A binder at this site on the HK97 gp10 family phage protein from Eubacteriales must handle a mixed surface. The target's helices expose leucine, valine and tyrosine among many lysines and acidic residues, so covering the nonpolar patches means also accommodating nearby charges. Every structure and binding outcome described here is computed rather than measured.

Target: MAYIEVTGLEELIKECERLGGKGATENANRKILKKAAKLTQGEAKGKAPRSENPMNSGRKGSRTGKHMGDNIPLSGVKNRNGSLYIIVGWDKGDNSPFFYAKFIEYGTSKIPANPFLLNALNKYKKDFELLAKVEYEKLIEKLR

Starting binder, 81 residues: DEEEEEEEELKEILREFLREAEGIKIYRTENIVIIVTGNGRTITLAKNGYVDADDDRELEVRNLTFERAVEIAEEVVEEVR

Co-folded model of the target and the binder:
């Protein structure tokens, strides 16, 4: 699945923390992650492989007739030891009707990987720097 | 047609967003455009048709090229100055 976290821009982050403290900076980080996740989700929707008949996708007995590309979940912002991140896609514990998405993303011994979530993330990676820069500069300007 | 309808919809969204805005800045990469107002509001236009207006609306413009969407954004910015 695609894991997104804020990296880089250390000098801007330091200035934000100096002016607004860690609370204001964390709020900006949460906003950046949510924007990046929505952008990644939107791109992954276009990249996801599509069954010609979605009624045949997934497990027998739990098929929904819906395409996985139209149902990519967003995790909300998570915190791991002080580091904020967000997940685009299905986590490892997912047992929804779209559980097969992980086999598409990572591949199997018989099926080559199609990492459509990772590819969506990587396409916009430089654009995430602009998203972050804009949010940090907005915060700095507000607090001056 | 659908393209013309999306052009007018995008213009209306941008006019609403930029109403009474001062200090408008436009940032562009290959894949996105971000418009920022002096009061810190943002709108993001992505190459894949995604539009984020810093709200809960799910906005897409699927029948416009990215280049046309950027032109429309620049036109509205000039219009509101």
């Amino acid at each position: 699945m695609a894991y997104i976290e804020v990296t880089g821009l250390e000098e801007l982050i330091k200035e934000c923390e100096r002016l607004g403290g860690k609370g204001a900076t964390e709020n900006a980080n949460r906003k950046i992650l949510k924007k990046a996740a929505k952008l990644t989700q939107g791109e992954a929707k276009g990249k996801a492989p599509r069954s010609e008949n979605p009624m045949n996708s997934g497990r027998k007995g739990s098929r929904t007739g819906k395409h996985m590309g139209d149902n990519i979940p967003l995790s909300g912002v998570k915190n791991r030891n002080g580091s904020l991140y967000i997940i685009v896609g299905w986590d490892k514990g997912d047992n929804s009707p779209f559980f097969y998405a992980k086999f598409i993303e990572y591949g199997t011994s018989k099926i080559p990987a199609n990492p459509f979530l990772l590819n969506a993330l990587n396409k916009y990676k430089k654009d995430f720097e602009l998203l972050a820069k804009v949010e940090y500069e907005k915060l700095i300007e507000k607090l001056r | 047609d659908e393209e013309e309808e999306e052009e007018e919809e995008l213009k209306e969204i941008l006019r609403e967003f930029l109403r009474e805005a001062e200090g408008i800045k436009i940032y562009r990469t290959e894949n996105i455009v971000i418009i920022v107002t002096g009061n810190g509001r943002t709108i993001t236009l992505a190459k894949n048709g995604y539009v984020d207006a810093d709200d809960d609306r799910e906005l897409e413009v699927r029948n416009l090229t990215f280049e046309r969407a950027v032109e429309i954004a620049e036109e509205v910015v000039e219009e509101v100055r």

The starting minibinder lays its strands and loops against these helices and serves as the first working design. Each new design is made from the working design and compared with it.

## Design 1

Binder tyrosine 50, on strand 4, changes to phenylalanine. The tyrosine only grazes target Lys38 and Leu39. Benchmarked against the working design, the variant ranks about equally for predicted binding and is not kept.

Phe50 packs against both residues, and binder Glu58 gains a salt bridge to target Lys38. The tyrosine hydroxyl appears dispensable, but the added contacts bring no clear benefit.

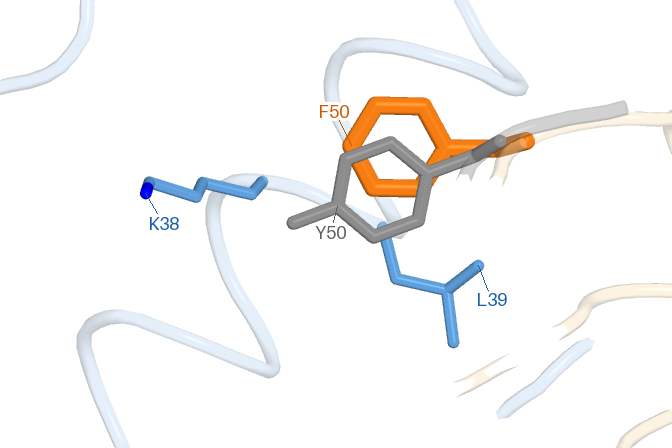
Tyrosine 50 to phenylalanine beside target Lys38 and Leu39, with the old side chain gray, the new one orange and target residues blue. Here and below, any dashes link polar atoms that lie close in one sampled model; a bond that most other predictions lack is treated as absent in the text.

## Design 2

Binder tyrosine 27 and threonine 29 both change to arginine, and asparagine 48 to methionine. On strand 1, Tyr27 rests on target Leu130 and Val134, while Thr29 touches Leu130 and hydrogen-bonds to Asp127. Loop residue Asn48 hydrogen-bonds to target Glu43. The computed verdict is a large loss.

No reliable bound arrangement emerges. Two long, charged side chains may suit the nonpolar patch poorly, though their effect cannot be separated from the methionine's.

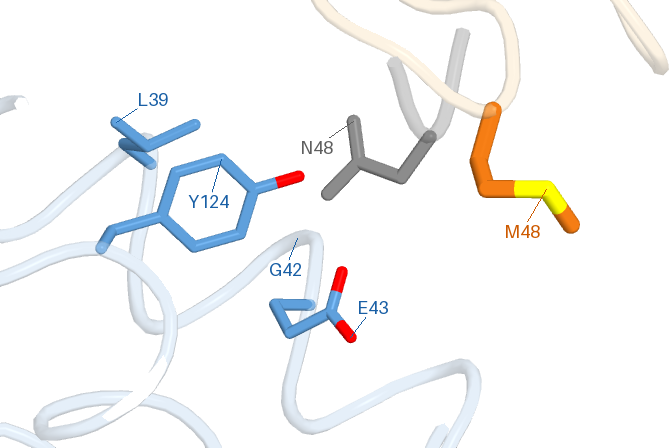
Asparagine 48 to methionine, overlaid on the earlier pose, with target Leu39, Gly42, Glu43 and Tyr124.

## Design 3

Binder isoleucine 32 changes to arginine. From strand 2, the isoleucine packs against target Tyr124, Asp127, Leu130 and Leu131. Predicted affinity goes down sharply.

The binder can no longer be placed with confidence. This single change probably forces a bulky charge into a largely hydrophobic contact, a cost that nearby target Asp127 does not seem to offset.

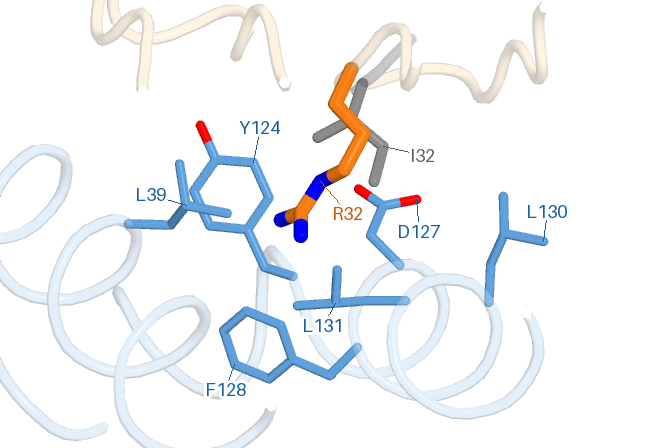
Isoleucine 32 to arginine among target Leu39, Tyr124, Asp127, Leu130 and Leu131.

## Design 4

Binder asparagine 31 changes to phenylalanine. This loop asparagine lies against target Tyr124 and Asp127, hydrogen-bonding to Asp127 and the backbone of Lys123. The result is likely a poorer binder than the working design.

Phe31 packs on target Lys123 and Tyr124 but forms neither hydrogen bond. Although binder Asn48 gains a bond to Tyr124, the ring seems an inadequate substitute for the amide's polar contacts.

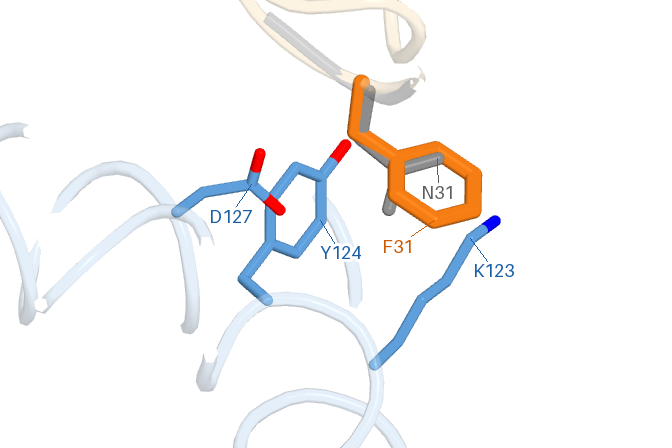
Asparagine 31 to phenylalanine beside target Lys123, Tyr124 and Asp127.

## Design 5

Binder threonine 42 changes to serine, and arginine 62 to valine. Thr42, on strand 3, hydrogen-bonds to target Lys35 and touches Lys138, while loop residue Arg62 sits near the like charge of target Lys45. The model says the interface stays about as strong, and neither change is kept.

Ser42 touches and hydrogen-bonds to target Lys138, Val62 makes no lasting contact, and binder Glu58 pairs with target Lys38. Swapping hydrogen-bond partners while removing a possible repulsion appears to net little.

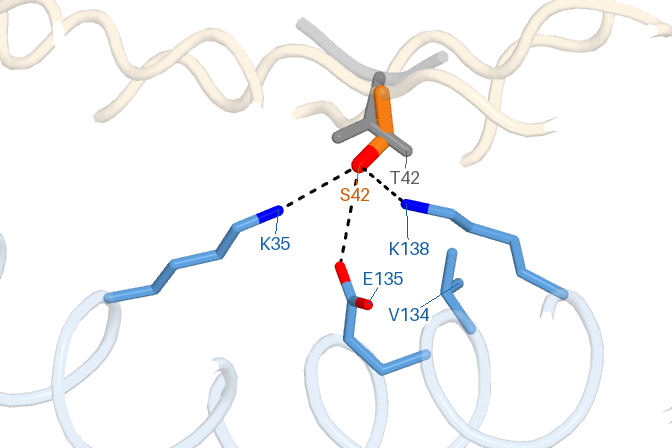
Threonine 42 to serine with target Lys35, Val134, Glu135 and Lys138.

## Design 6

Binder lysine 25 changes to arginine, and tyrosine 50 to isoleucine. Lys25, on strand 1, has no persistent target contact, and Tyr50 only brushes target Lys38 and Leu39. With these changes, predicted affinity climbs, and this becomes the working design.

Arg25 forms a salt bridge with target Glu141, and Ile50 settles against Leu39 and Gly42. Binder Thr29 loses its contact with target Leu130, and binder Asn31 its bond to the Lys123 backbone. Arginine's reach and isoleucine's compact fit beside a glycine could each explain the gain.

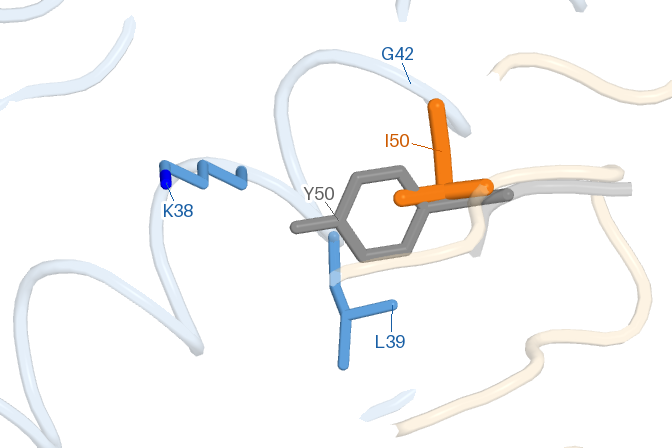
Tyrosine 50 to isoleucine beside target Lys38, Leu39 and Gly42.

## Design 7

Binder asparagine 31 changes to tryptophan, isoleucine 50 to glutamate, and glutamate 60 to aspartate. Asn31 touches target Tyr124 and bonds to Asp127, Ile50 covers target Leu39 and Gly42, and Glu60, on strand 5, pairs with target Lys45. Against the working design, the variant ranks far lower for predicted binding.

Its placement is uncertain. Losing the amide, setting a charge against leucine and shortening a salt-bridging side chain are all plausible costs.

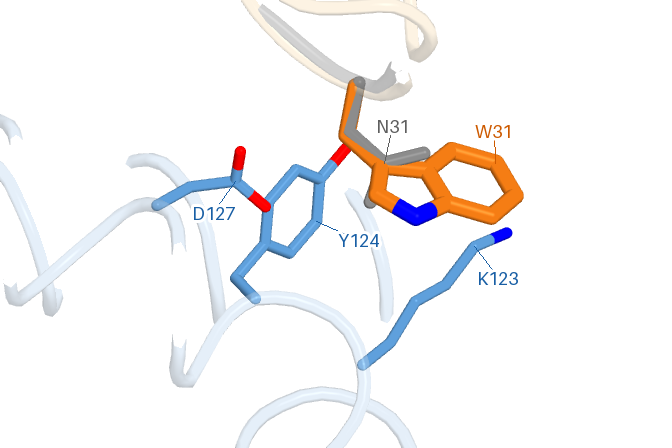
Asparagine 31 to tryptophan near target Lys123, Tyr124 and Asp127.

## Design 8

Binder aspartate 52, on strand 4, changes to phenylalanine. In the working design it forms salt bridges with target Lys35 and Lys38. The computed verdict is a gain, and Phe52 is carried forward.

The ring packs against both lysines and target Leu39. Smaller contacts shift too, with binder Asn31 regaining its bond to the target Lys123 backbone and binder Ile50 leaving target Gly42. Lysine has a long hydrocarbon stem, and covering these stems together with the leucine is probably worth more than salt bridges that compete with water.

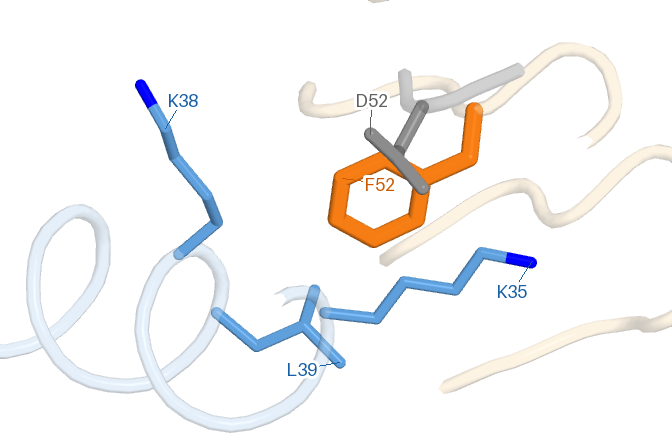
Aspartate 52 to phenylalanine with target Lys35, Lys38 and Leu39.

## Design 9

Binder isoleucine 32 changes to asparagine, asparagine 48 to glutamine, and isoleucine 50 to leucine. Ile32 contacts target Tyr124, Asp127 and Leu130, Asn48 now hydrogen-bonds to target Tyr124 and the Leu39 backbone, and Ile50 touches Leu39. Predicted affinity falls steeply.

The prediction yields no dependable complex. A polar residue at binder position 32 is a likely liability, as in design 3, but the two milder changes may contribute.

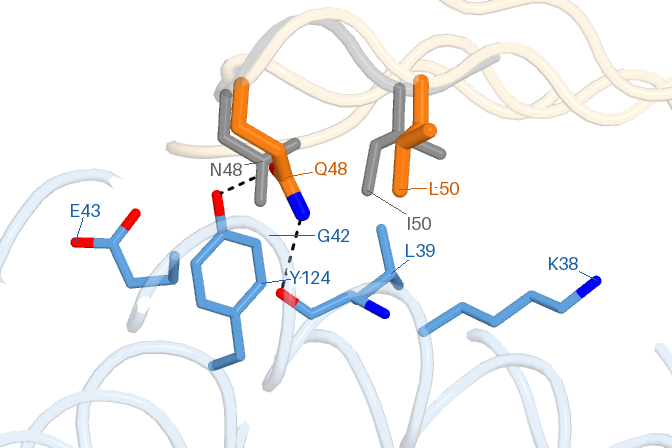
Asparagine 48 to glutamine and isoleucine 50 to leucine near target Lys38, Leu39, Gly42, Glu43 and Tyr124.

## Design 10

Binder threonine 44 changes to isoleucine, and asparagine 48 and threonine 65 both to serine. Thr44, on strand 3, skims target Leu131, Asn48 bonds to target Tyr124 and the Leu39 backbone, and loop residue Thr65 has no stable contact. This is likely a weaker binder than the working design.

Ile44 only grazes target Lys35 and Leu131, Ser48 rests on Gly42 without the former hydrogen bonds, and Ser65 stays unengaged. Binder Ile32 also loses target Leu130. These lost contacts may outweigh new ones, such as binder Glu60 pairing with target Lys45.

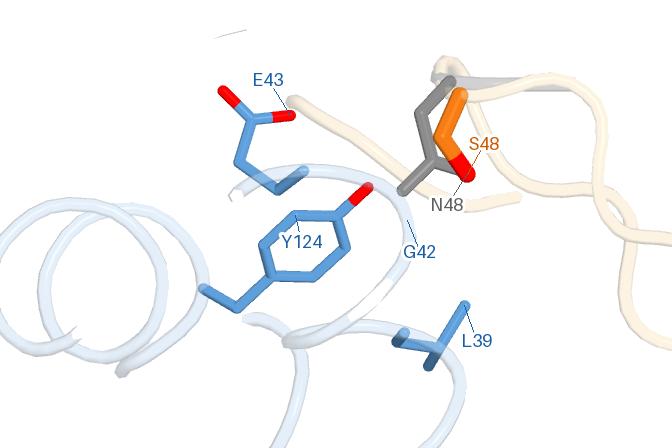
Asparagine 48 to serine with target Leu39, Gly42, Glu43 and Tyr124.

## Design 11

Binder glutamate 30 changes to threonine, and lysine 47 to tyrosine. These loop residues lightly touch target Asp127 and Tyr124, respectively. The model says the pair greatly weakens the interface.

Thr30 bonds to Asp127 through its backbone, and Tyr47 finds no steady partner. Binder Thr29 loses its bond to target Asp127, and binder Asn48 its bond to the target Leu39 backbone, while other bonds form. These shifts do not readily explain so large a drop.

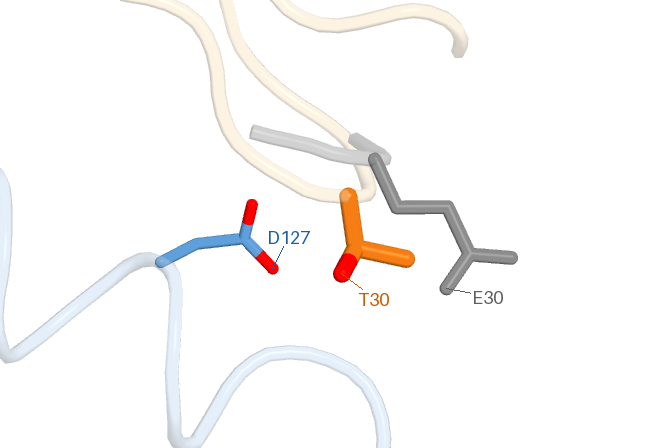
Glutamate 30 to threonine beside target Asp127.

## Design 12

Binder arginine 28 changes to phenylalanine, asparagine 31 to glutamine, and lysine 47 to methionine. Arg28, on strand 1, makes no steady contact, Asn31 bonds to target Asp127 and the Lys123 backbone, and Lys47 grazes target Tyr124. With these changes, modelled affinity drops heavily.

No convincing binding mode remains. Glutamine retains the amide, but its extra carbon may misplace the hydrogen bonds. The other changes could matter as well.

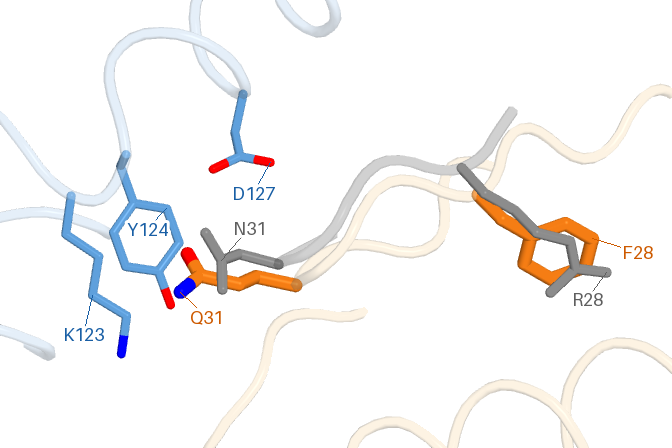
Asparagine 31 to glutamine and arginine 28 to phenylalanine, overlaid on the earlier pose, with target Lys123, Tyr124 and Asp127.

## Design 13

Binder tyrosine 27 changes to lysine, and asparagine 31 to phenylalanine. Tyr27 covers target Leu130 and Val134, and Asn31 engages target Lys123, Tyr124 and Asp127. The variant ranks far below the working design for predicted binding.

The binder has no well-defined position on the target. Phe31 alone costs less in design 4, which suggests an added penalty for putting a charge over the nonpolar patch, although the working design has since changed.

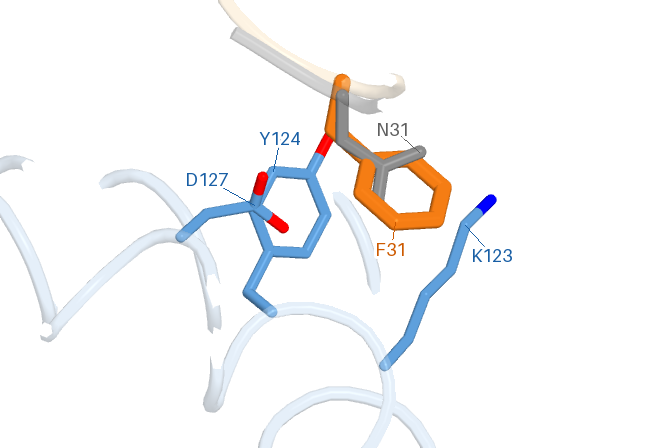
Asparagine 31 to phenylalanine, overlaid on the earlier pose, with target Lys123, Tyr124 and Asp127.

## Design 14

Binder arginine 25 changes to glutamine, isoleucine 50 to alanine, and phenylalanine 52 to asparagine. Arg25 pairs with target Glu141, Ile50 touches target Leu39, and Phe52 covers target Lys35, Lys38 and Leu39. The computed verdict is a large loss.

Gln25 and Ala50 have no lasting contacts, and Asn52 only skims target Lys38. Salt bridges from binder Asp54 and Glu60 to target Lys35 and Lys45 apparently cannot replace the lost packing and the Glu141 pairing.

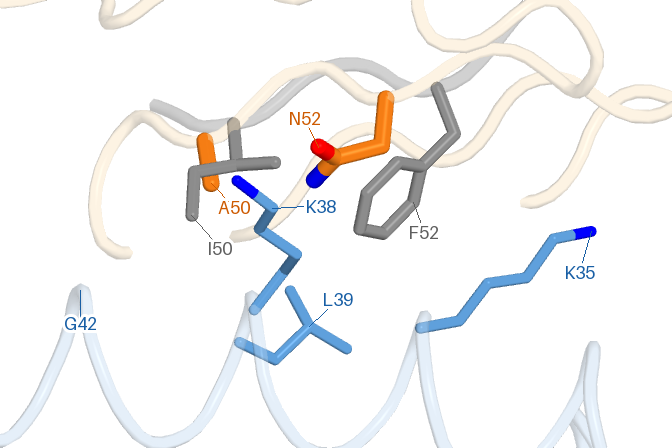
Phenylalanine 52 to asparagine and isoleucine 50 to alanine with target Lys35, Lys38, Leu39 and Gly42.

## Design 15

Binder isoleucine 34 changes to asparagine, threonine 42 to phenylalanine, and phenylalanine 52 to tryptophan. Ile34, on strand 2, packs against target Leu130, Leu131 and Val134, Thr42 against target Lys138, and Phe52 against target Lys35, Lys38 and Leu39. Predicted affinity goes down markedly.

The complex cannot be modelled with confidence. Asn34 would put an amide against a wholly nonpolar patch, and the larger rings may crowd the interface.

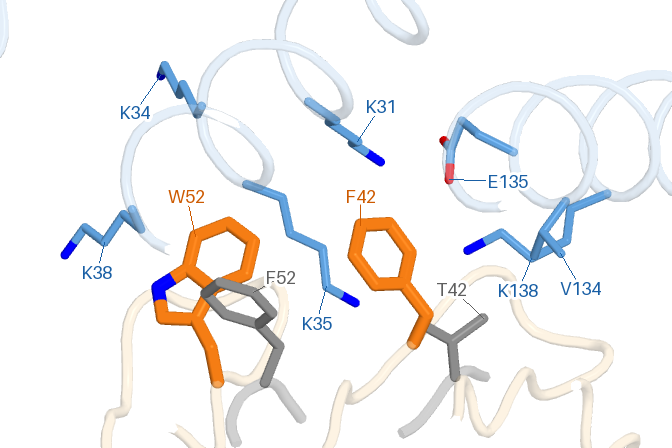
Phenylalanine 52 to tryptophan and threonine 42 to phenylalanine near target Lys35, Lys38, Val134, Glu135 and Lys138.

## Design 16

Binder isoleucine 13 changes to phenylalanine, and threonine 29 and asparagine 48 both to serine. Ile13, in helix 1, has no steady target contact, Thr29 bonds to target Asp127 and touches Leu130, and Asn48 bonds to target Tyr124 and the Leu39 backbone. The result is likely a better binder and becomes the working design.

Phe13 stays unengaged, Ser29 keeps both contacts, and Ser48 touches target Glu43 while its backbone bonds to Tyr124. Binder Glu30, Ile32 and Ala46 gain contacts with target Asp127, Leu39 and Tyr124, respectively, while binder Asp55 loses target Lys31. Smaller side chains may allow closer seating, but Ser48 also appears in the lower-ranked design 10, so it cannot be credited alone.

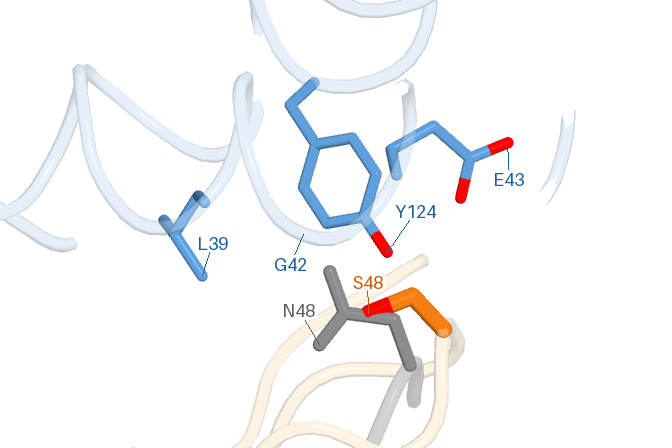
Asparagine 48 to serine beside target Leu39, Gly42, Glu43 and Tyr124.

## Design 17

Binder glutamate 30 changes to aspartate, and isoleucine 32 to proline. The Glu30 backbone bonds to target Asp127, and Ile32 packs against target Leu39, Tyr124, Asp127 and Leu130. The model says the interface weakens greatly.

Asp30 loses its contact, and Pro32 retains only Leu39 and Asp127. Binder Ser29 and Asn31 lose their bonds to target Asp127 and the Lys123 backbone, respectively. Proline is rigid and lacks a backbone NH, so it may distort the strand and adjoining loop.

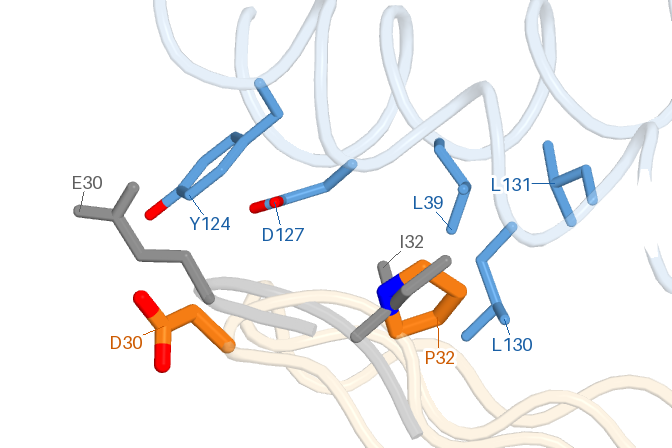
Isoleucine 32 to proline and glutamate 30 to aspartate with target Leu39, Tyr124, Asp127, Leu130 and Leu131.

## What the target favors

Design 16 is the best overall, with a confidently modelled interface and far better predicted binding than the start. It differs from the starting binder at Phe13, Arg25, Ser29, Ser48, Ile50 and Phe52.

Final binder: DEEEEEEEELKEFLREFLREAEGIRIYRSENIVIIVTGNGRTITLAKSGIVFADDDRELEVRNLTFERAVEIAEEVVEEVR

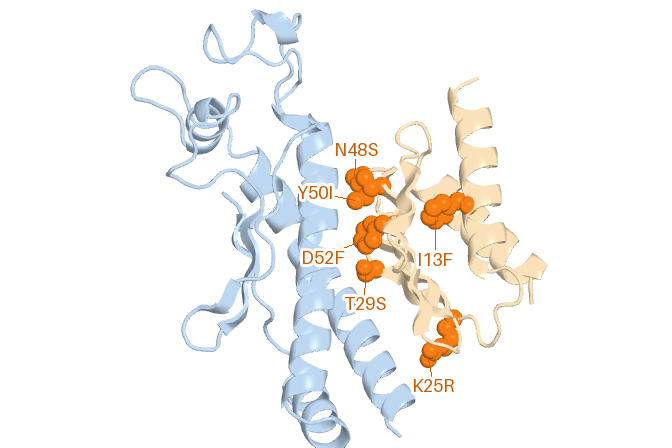
The final complex, with the target pale blue, the binder pale orange and side chains that differ from the start as orange spheres.

The predictions favor hydrophobic cover from binder Tyr27, Ile32 and Ile34 over target Tyr124, Leu130, Leu131 and Val134, and from binder Ile50 and Phe52 over target Leu39 and the neighboring lysine stems. Beside this core, they favor precise polar contacts: a small hydroxyl at binder position 29 for target Asp127, and asparagine at position 31 for Asp127 and the Lys123 backbone. At the rim, binder Arg25 pairs with target Glu141, and binder Asp54, Glu58 and Glu60 meet target lysines.

The clearest things to avoid in the binder are arginine at position 32 and phenylalanine in place of Asn31, each tested alone. Combined changes also argue, less directly, against charged or polar residues at positions 27, 32, 34 and 50, proline at 32, and longer side chains at 31. A salt bridge is not always worth keeping: at binder position 52, the predictions prefer an aromatic ring.